A phenylalanine on a loop, flanked by an isoleucine and a cluster of acidic side chains, marked the binding site on this target, a DUF3846 domain-containing protein from Pseudomonadota.

Target sequence: MKALLIDPAQQTITDAEVEDATDIQRLIGFDTIESDAVGATGDRLYFDEECFIRGTTGRFQIDTVIPVAGKGVIVGTDADGNLRDVQTTAEELRGRIKFQ

Starting minibinder, 89 residues: MSQAKKYRLARVMMRVFRRNEEFEPAFLEVVSLLGVEPEDVVRYLRNGRPGVSEEDARKYEQAFKAGRWLLRVMIRRGKIPESYARYLQ

Here is the predicted structure of the unmutated complex.
């Protein structure tokens, strides 16, 4: 599935491929994955649940509500929770993201 | 989770985070990024929506959600007794 990788240390949004949760863990670099909804399309942001206690460089916030330390992965989900292609484009996300 | 349980959990979180050099700064950073104060989050959970904008309520709920994540991490890392998990139910 097509996904977006957010790296706040580099302030980048790049294309990525994921098949399952193991790929998400690999991209983020930690096993302790949590998620939160991004918009109303079924896209979800995956991030490290322990991100604020690891000393990771970089922060980002999507819209005005979701702060994360370190890397994030956005990928689509359906009503059953299966992964699907992300609907948010990188260009759209750049208008909704704030790096700190 | 009921409103009363949310408020009780928020008070527990404030107490245990203040006692930890890793988790207090982490929680304070999250609330700072959201643009809210810990006192306002606790007050919101005690008093509810009256007099609170939709935007502020969303920020307070996100701060509370992050606090729950941090408490779960504290338990997982053995910083507080596992019995604290009862507050997450």
């Amino acid at each position: 599935m097509k996904a977006l990788l957010i790296d706040p240390a580099q302030q980048t949004i790049t294309d990525a491929e994921v098949e399952d949760a193991t790929d998400i863990q690999r991209l983020i670099g930690f096993d302790t994955i949590e998620s939160d909804a991004v918009g109303a399309t079924g896209d979800r942001l995956y991030f490290d649940e322990e991100c604020f206690i690891r000393g990771t460089t970089g922060r980002f916030q999507i819209d005005t509500v979701i702060p994360v330390a370190g890397k994030g992965v956005i990928v689509g989900t359906d009503a059953d929770g299966n992964l699907r292609d992300v609907q948010t484009t990188a260009e759209e996300l750049r208008g909704r993201i704030k790096f700190q | 989770m009921s409103q009363a349980k949310k408020y009780r959990l928020a008070r527990v979180m404030m107490r245990v985070f203040r006692r930890n050099e890793e988790f207090e700064p982490a929680f304070l950073e999250v609330v700072s990024l959201l643009g809210v104060e810990p006192e306002d989050v606790v007050r919101y959970l005690r008093n509810g929506r009256p007099g609170v904008s939709e935007e502020d309520a969303r920020k307070y709920e996100q701060a509370f959600k992050a606090g729950r994540w941090l408490l779960r991490v504290m338990i997982r890392r053995g910083k507080i007794p596992e019995s604290y998990a009862r507050y997450l139910q």

Binder helix 2 lay across the target's hydrophobic F52, I53, V65 and P67, while helix 4 presented basic side chains to target E34, D36, E49 and E50. All structures and outcomes here are model predictions, plausible but untested by experiment.

## Mutant 1

V12A, V31L and W69R gave a better predicted binder, which became the incumbent. Only position 69 made steady contact. The tryptophan had rested against target E34, F47 and E49; arginine kept F47, formed salt bridges with E34 and D36, and hydrogen-bonded to the S35 backbone. A cation probably suited this acidic patch better.

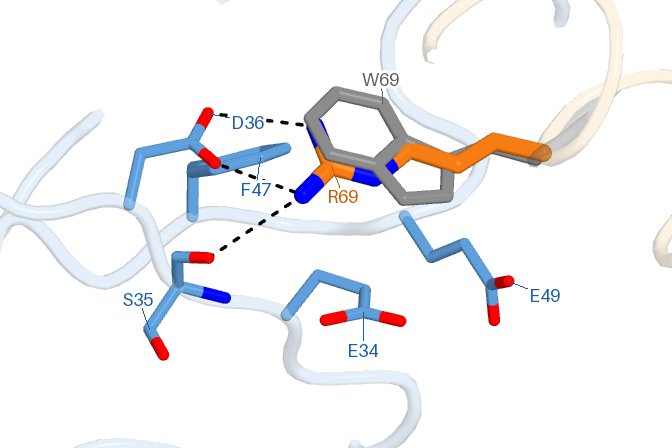
W69R beside target E34, S35, D36, F47 and E49, with the old side chain gray, the new one orange and target residues blue. Dashes in these pictures mark polar contacts in a single prediction; some don't hold up in repeat predictions, and the text doesn't count them.

## Mutant 2

With R69F and L71F, the modelled interaction got weaker. Phenylalanine 69 lay against target E34, F47 and E49, much as tryptophan had, giving up arginine's polar contacts. That loss seemed the likelier cause, since position 71 had no steady partner.

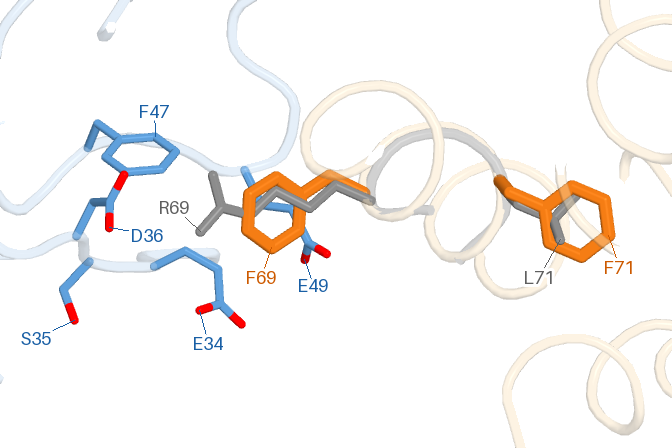
R69F and L71F, with target E34, S35, D36, F47 and E49.

## Mutant 3

E29F and R77L were predicted to diminish binding greatly. They removed salt bridges to target R59 and E50, respectively. The model could not place this mutant reliably, leaving its contacts, and each substitution's share, unknown.

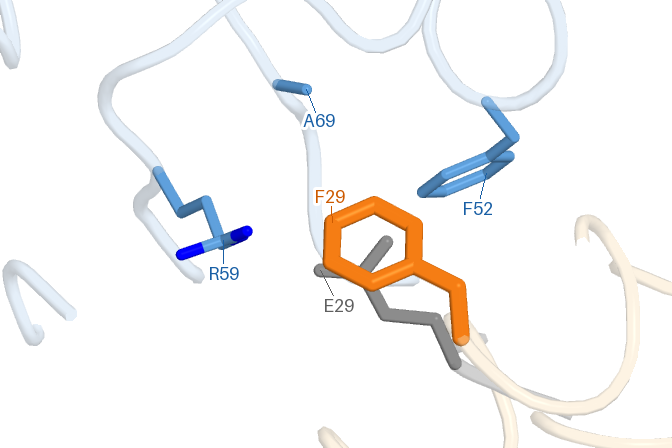
E29F near target F52 and R59.

## Mutant 4

L70G with R76F was far inferior by the score, and its placement was also uncertain. Binder R76 had bridged target E49 and E50, whereas L70 had only grazed I53. Phenylalanine could not pair with those carboxylates, and glycine may have loosened helix 4.

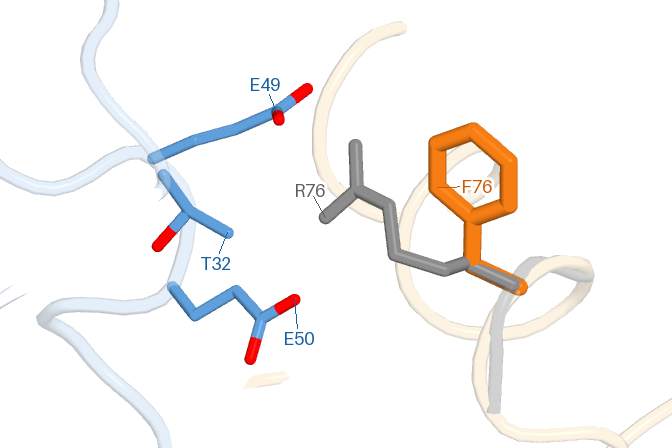
R76F, laid onto the earlier design's pose, near target T32, E49 and E50.

## Mutant 5

K59V and V73R made a poorer predicted binder. Position 59 had been marginal. Arginine 73 formed salt bridges with target E49 and E50, where valine had simply packed, but binder R76 lost its bridge to E50 and R69 left target F47. The newcomer may have competed for acids that were already paired.

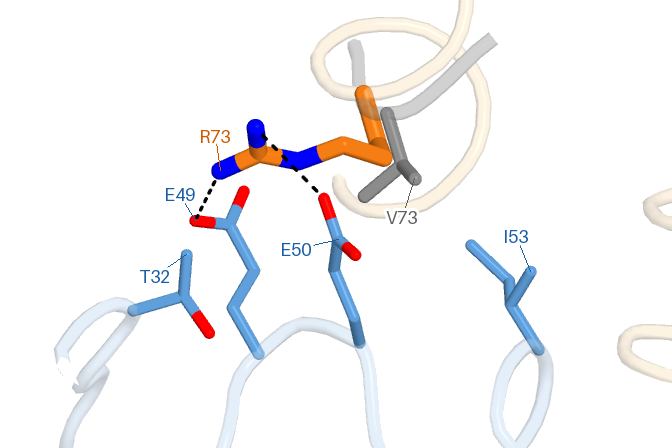
V73R among target T32, E49, E50 and I53.

## Mutant 6

The mutant carrying E29V, E55S and R58L was less likely to bind, by the model. Valine 29 still touched target F52 but lost the salt bridge to R59, a plausible cause. The other substitutions removed only glancing contacts around target T64 and V65.

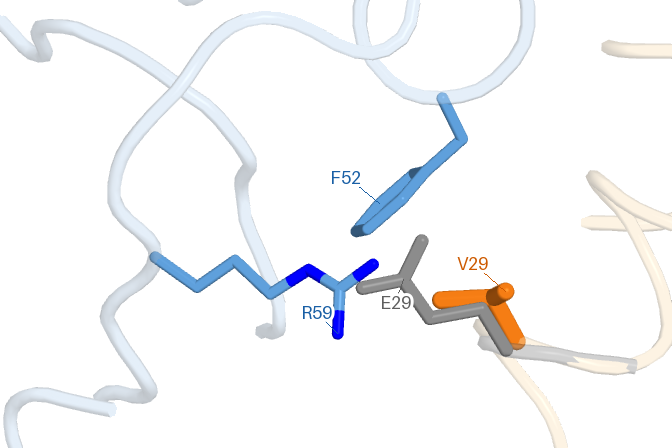
E29V beside target F52 and R59.

## Mutant 7

V30A and K65E made the modelled interaction much weaker. Alanine 30 still reached target F52, with less bulk. Position 65 traded its salt bridge to target D36 for contact with I66; reversing a charge beside that acid was probably costly, though the substitutions were not separated.

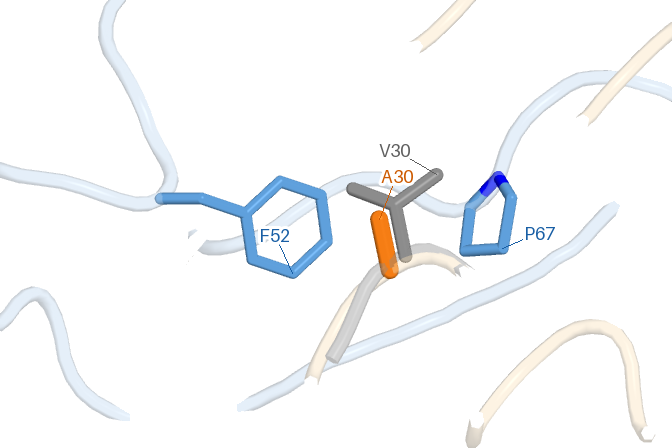
V30A with target F52 and P67.

## Mutant 8

E24Q, Q62L and R69F left predicted binding about the same, so the incumbent stayed. Position 24 made no steady contact, and 69 again lost its salt bridges. Leucine 62 exchanged a hydrogen bond to the target's V65 backbone for broader packing over T64, V65 and I66, which may have compensated.

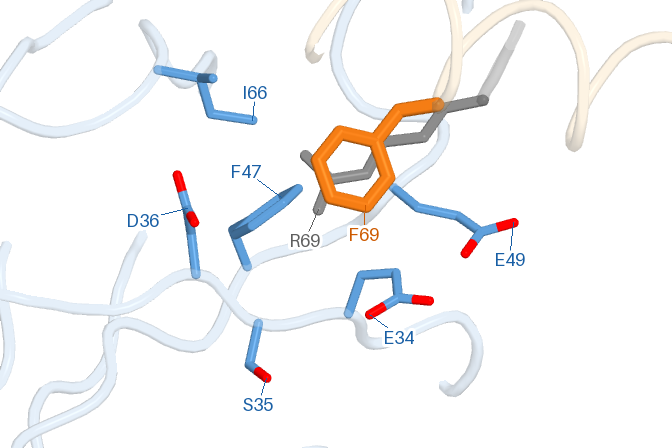
R69F amid target E34, D36, F47 and I66.

## Mutant 9

R69N and R72Y produced a far poorer predicted binder. Between them, the arginines had paired with target E34, D36 and E49. Asparagine now hydrogen-bonded to the E49 backbone and tyrosine leaned on that residue, apparently no substitute for positive charge.

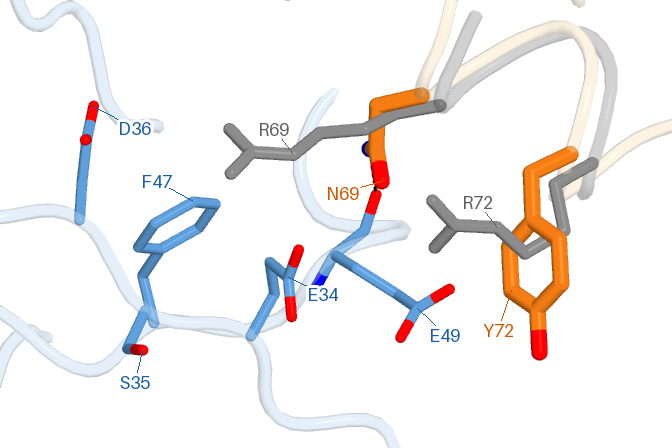
R69N and R72Y facing target E34, S35, D36, F47 and E49.

## Mutant 10

L33M with R77M was level by the score and was not kept. Methionine 33 retained leucine's partners, adding target R59 and a backbone hydrogen bond to Q61. Methionine 77 lost the bridge to target E50 but also removed a positive charge from beside R54. Gains and losses may have cancelled.

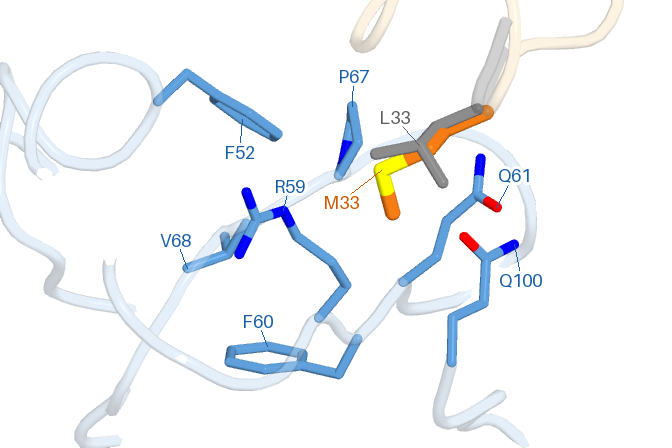
L33M with target F52, R59, Q61, P67 and Q100.

## Mutant 11

Q62M and Y87L were predicted to boost binding, and this mutant became the incumbent. Methionine gave up glutamine's hydrogen bond but packed against target I66 as well as V65. A flexible nonpolar chain plausibly suited that hydrophobic strand, although Y87L, with no steady target contact, could have contributed indirectly.

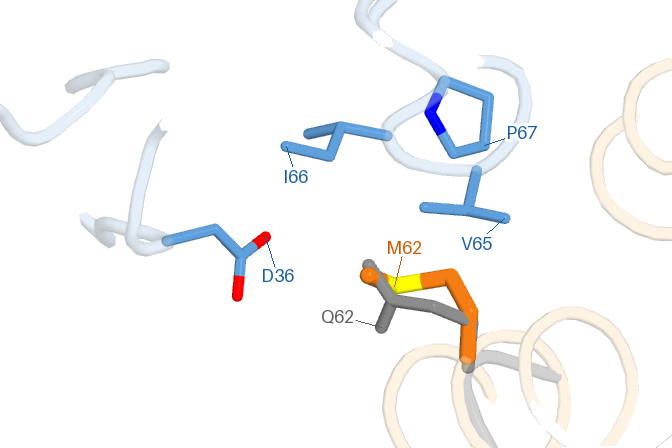
Q62M beside target D36, V65, I66 and P67.

## Mutant 12

After V30L and L34E, the modelled interaction was far weaker. Leucine 30 reached target P67 in addition to F52, but position 34 surrendered its packing against V65 and P67 for a hydrogen bond to Q61. A carboxylate was probably ill suited to that nonpolar surface.

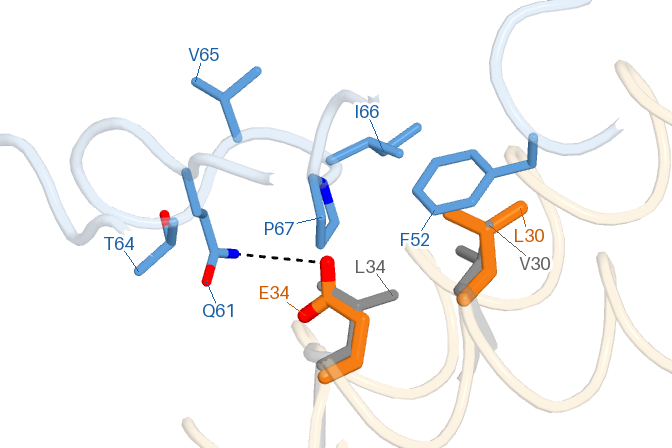
L34E and V30L with target F52, Q61, V65 and P67.

## Mutant 13

V30F, L33Q and R58Y left the design much less likely to bind, by the model. Glutamine 33 hydrogen-bonded to target Q100 but lost F52, R59 and Q61. Phenylalanine 30 added target P67, and position 58 remained peripheral. Binder E29 also slipped off F52, suggesting poorer coverage of that ring.

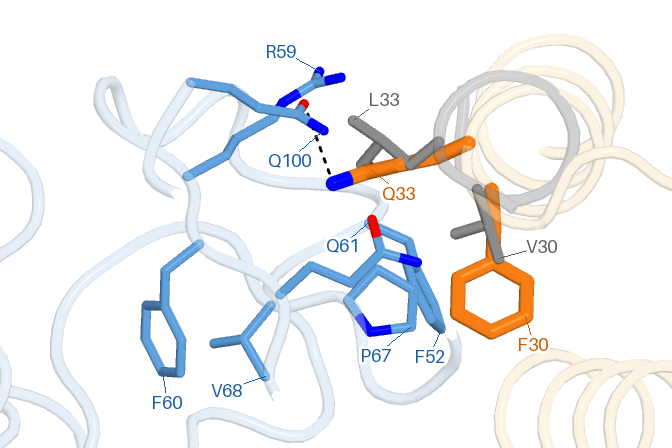
L33Q and V30F with target F52, R59, Q61, P67 and Q100.

## Mutant 14

E29D, R43A and M62L were far inferior by the score. The shorter aspartate kept its salt bridge to target R59 but no longer packed against it, while leucine 62 swapped target V65 for T64. These modest shifts did not readily explain so large a drop.

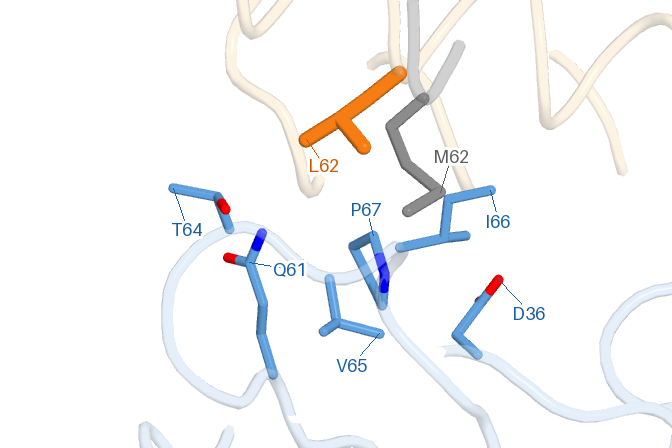
M62L near target T64, V65, I66 and P67.

## Mutant 15

E29D and M62L, this time with Q3R, gave a poorer predicted binder. Packing against target R59 and V65 was again lost, hinting that the longer side chain fitted better at one or both positions. Neither binder position 3 nor 43 steadily touched the target, so the previous mutant's steeper fall may have been indirect.

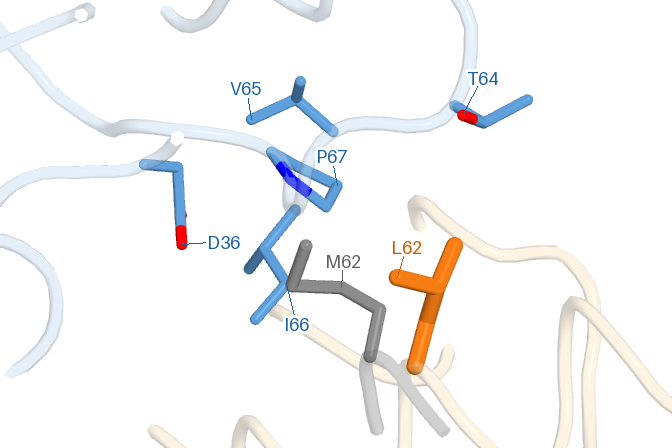
M62L with target D36, T64, V65, I66 and P67.

## Mutant 16

A26G and M62Q were predicted to diminish binding sharply. Glycine scarcely reached target F52, where alanine had sat, and glutamine kept I66 but lost V65. Both reduced nonpolar contact, and glycine may also have destabilized helix 2.

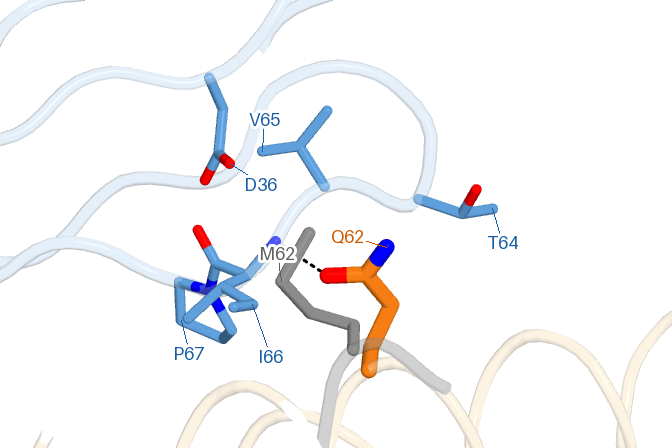
M62Q beside target V65, I66 and P67.

## Mutant 17

With E55L and A66N, the modelled interaction got stronger, and both were kept. Neither position had made steady contact; now leucine brushed target T64 and V65, and asparagine F52 and P67. The benefit may have come through neighbours, as binder R58 settled against target V65 and M62 extended to D36 and P67.

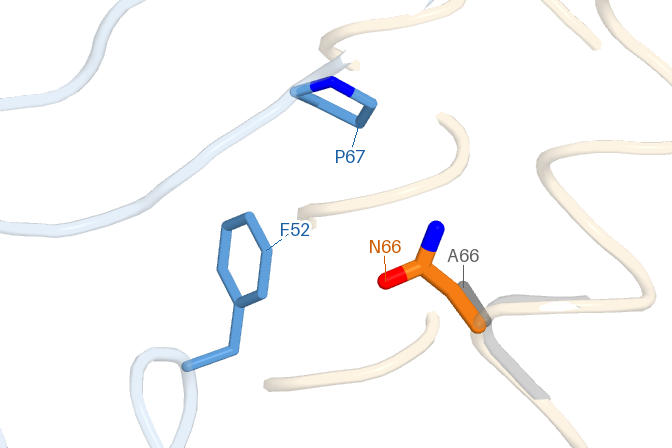
A66N near target F52 and P67.

## What the target wanted

Mutant 17 was the best overall, a far better predicted binder than the start. It carried V12A, V31L, E55L, Q62M, A66N, W69R and Y87L.

Final sequence: MSQAKKYRLARAMMRVFRRNEEFEPAFLEVLSLLGVEPEDVVRYLRNGRPGVSELDARKYEMAFKNGRRLLRVMIRRGKIPESYARLLQ

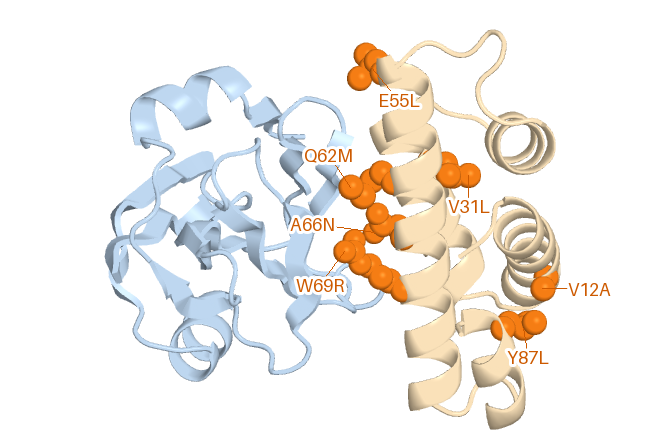
The final complex, target pale blue and binder pale orange, with side chains that differ from the start as orange spheres.

On binder helix 2, the predictions favored nonpolar A26, V30, L33 and L34 over target F52, V65 and P67, with E29 reaching target R59. Binder F23 covered target I53 but was never varied. On helix 4, they favored methionine at 62 against target V65 and I66, and basic K65, R69, R72 and R76 opposite target E34, D36, E49 and E50. Binder R77, close to the target's R54, seemed more negotiable.

The predictions argued against acids at binder positions 34 and 65, glycine in the interface helices, resizing V30, glutamine at 33, another arginine at 73, and stripping charge from the basic face without compensation. Because every mutant combined substitutions, these position-by-position preferences remained inferences.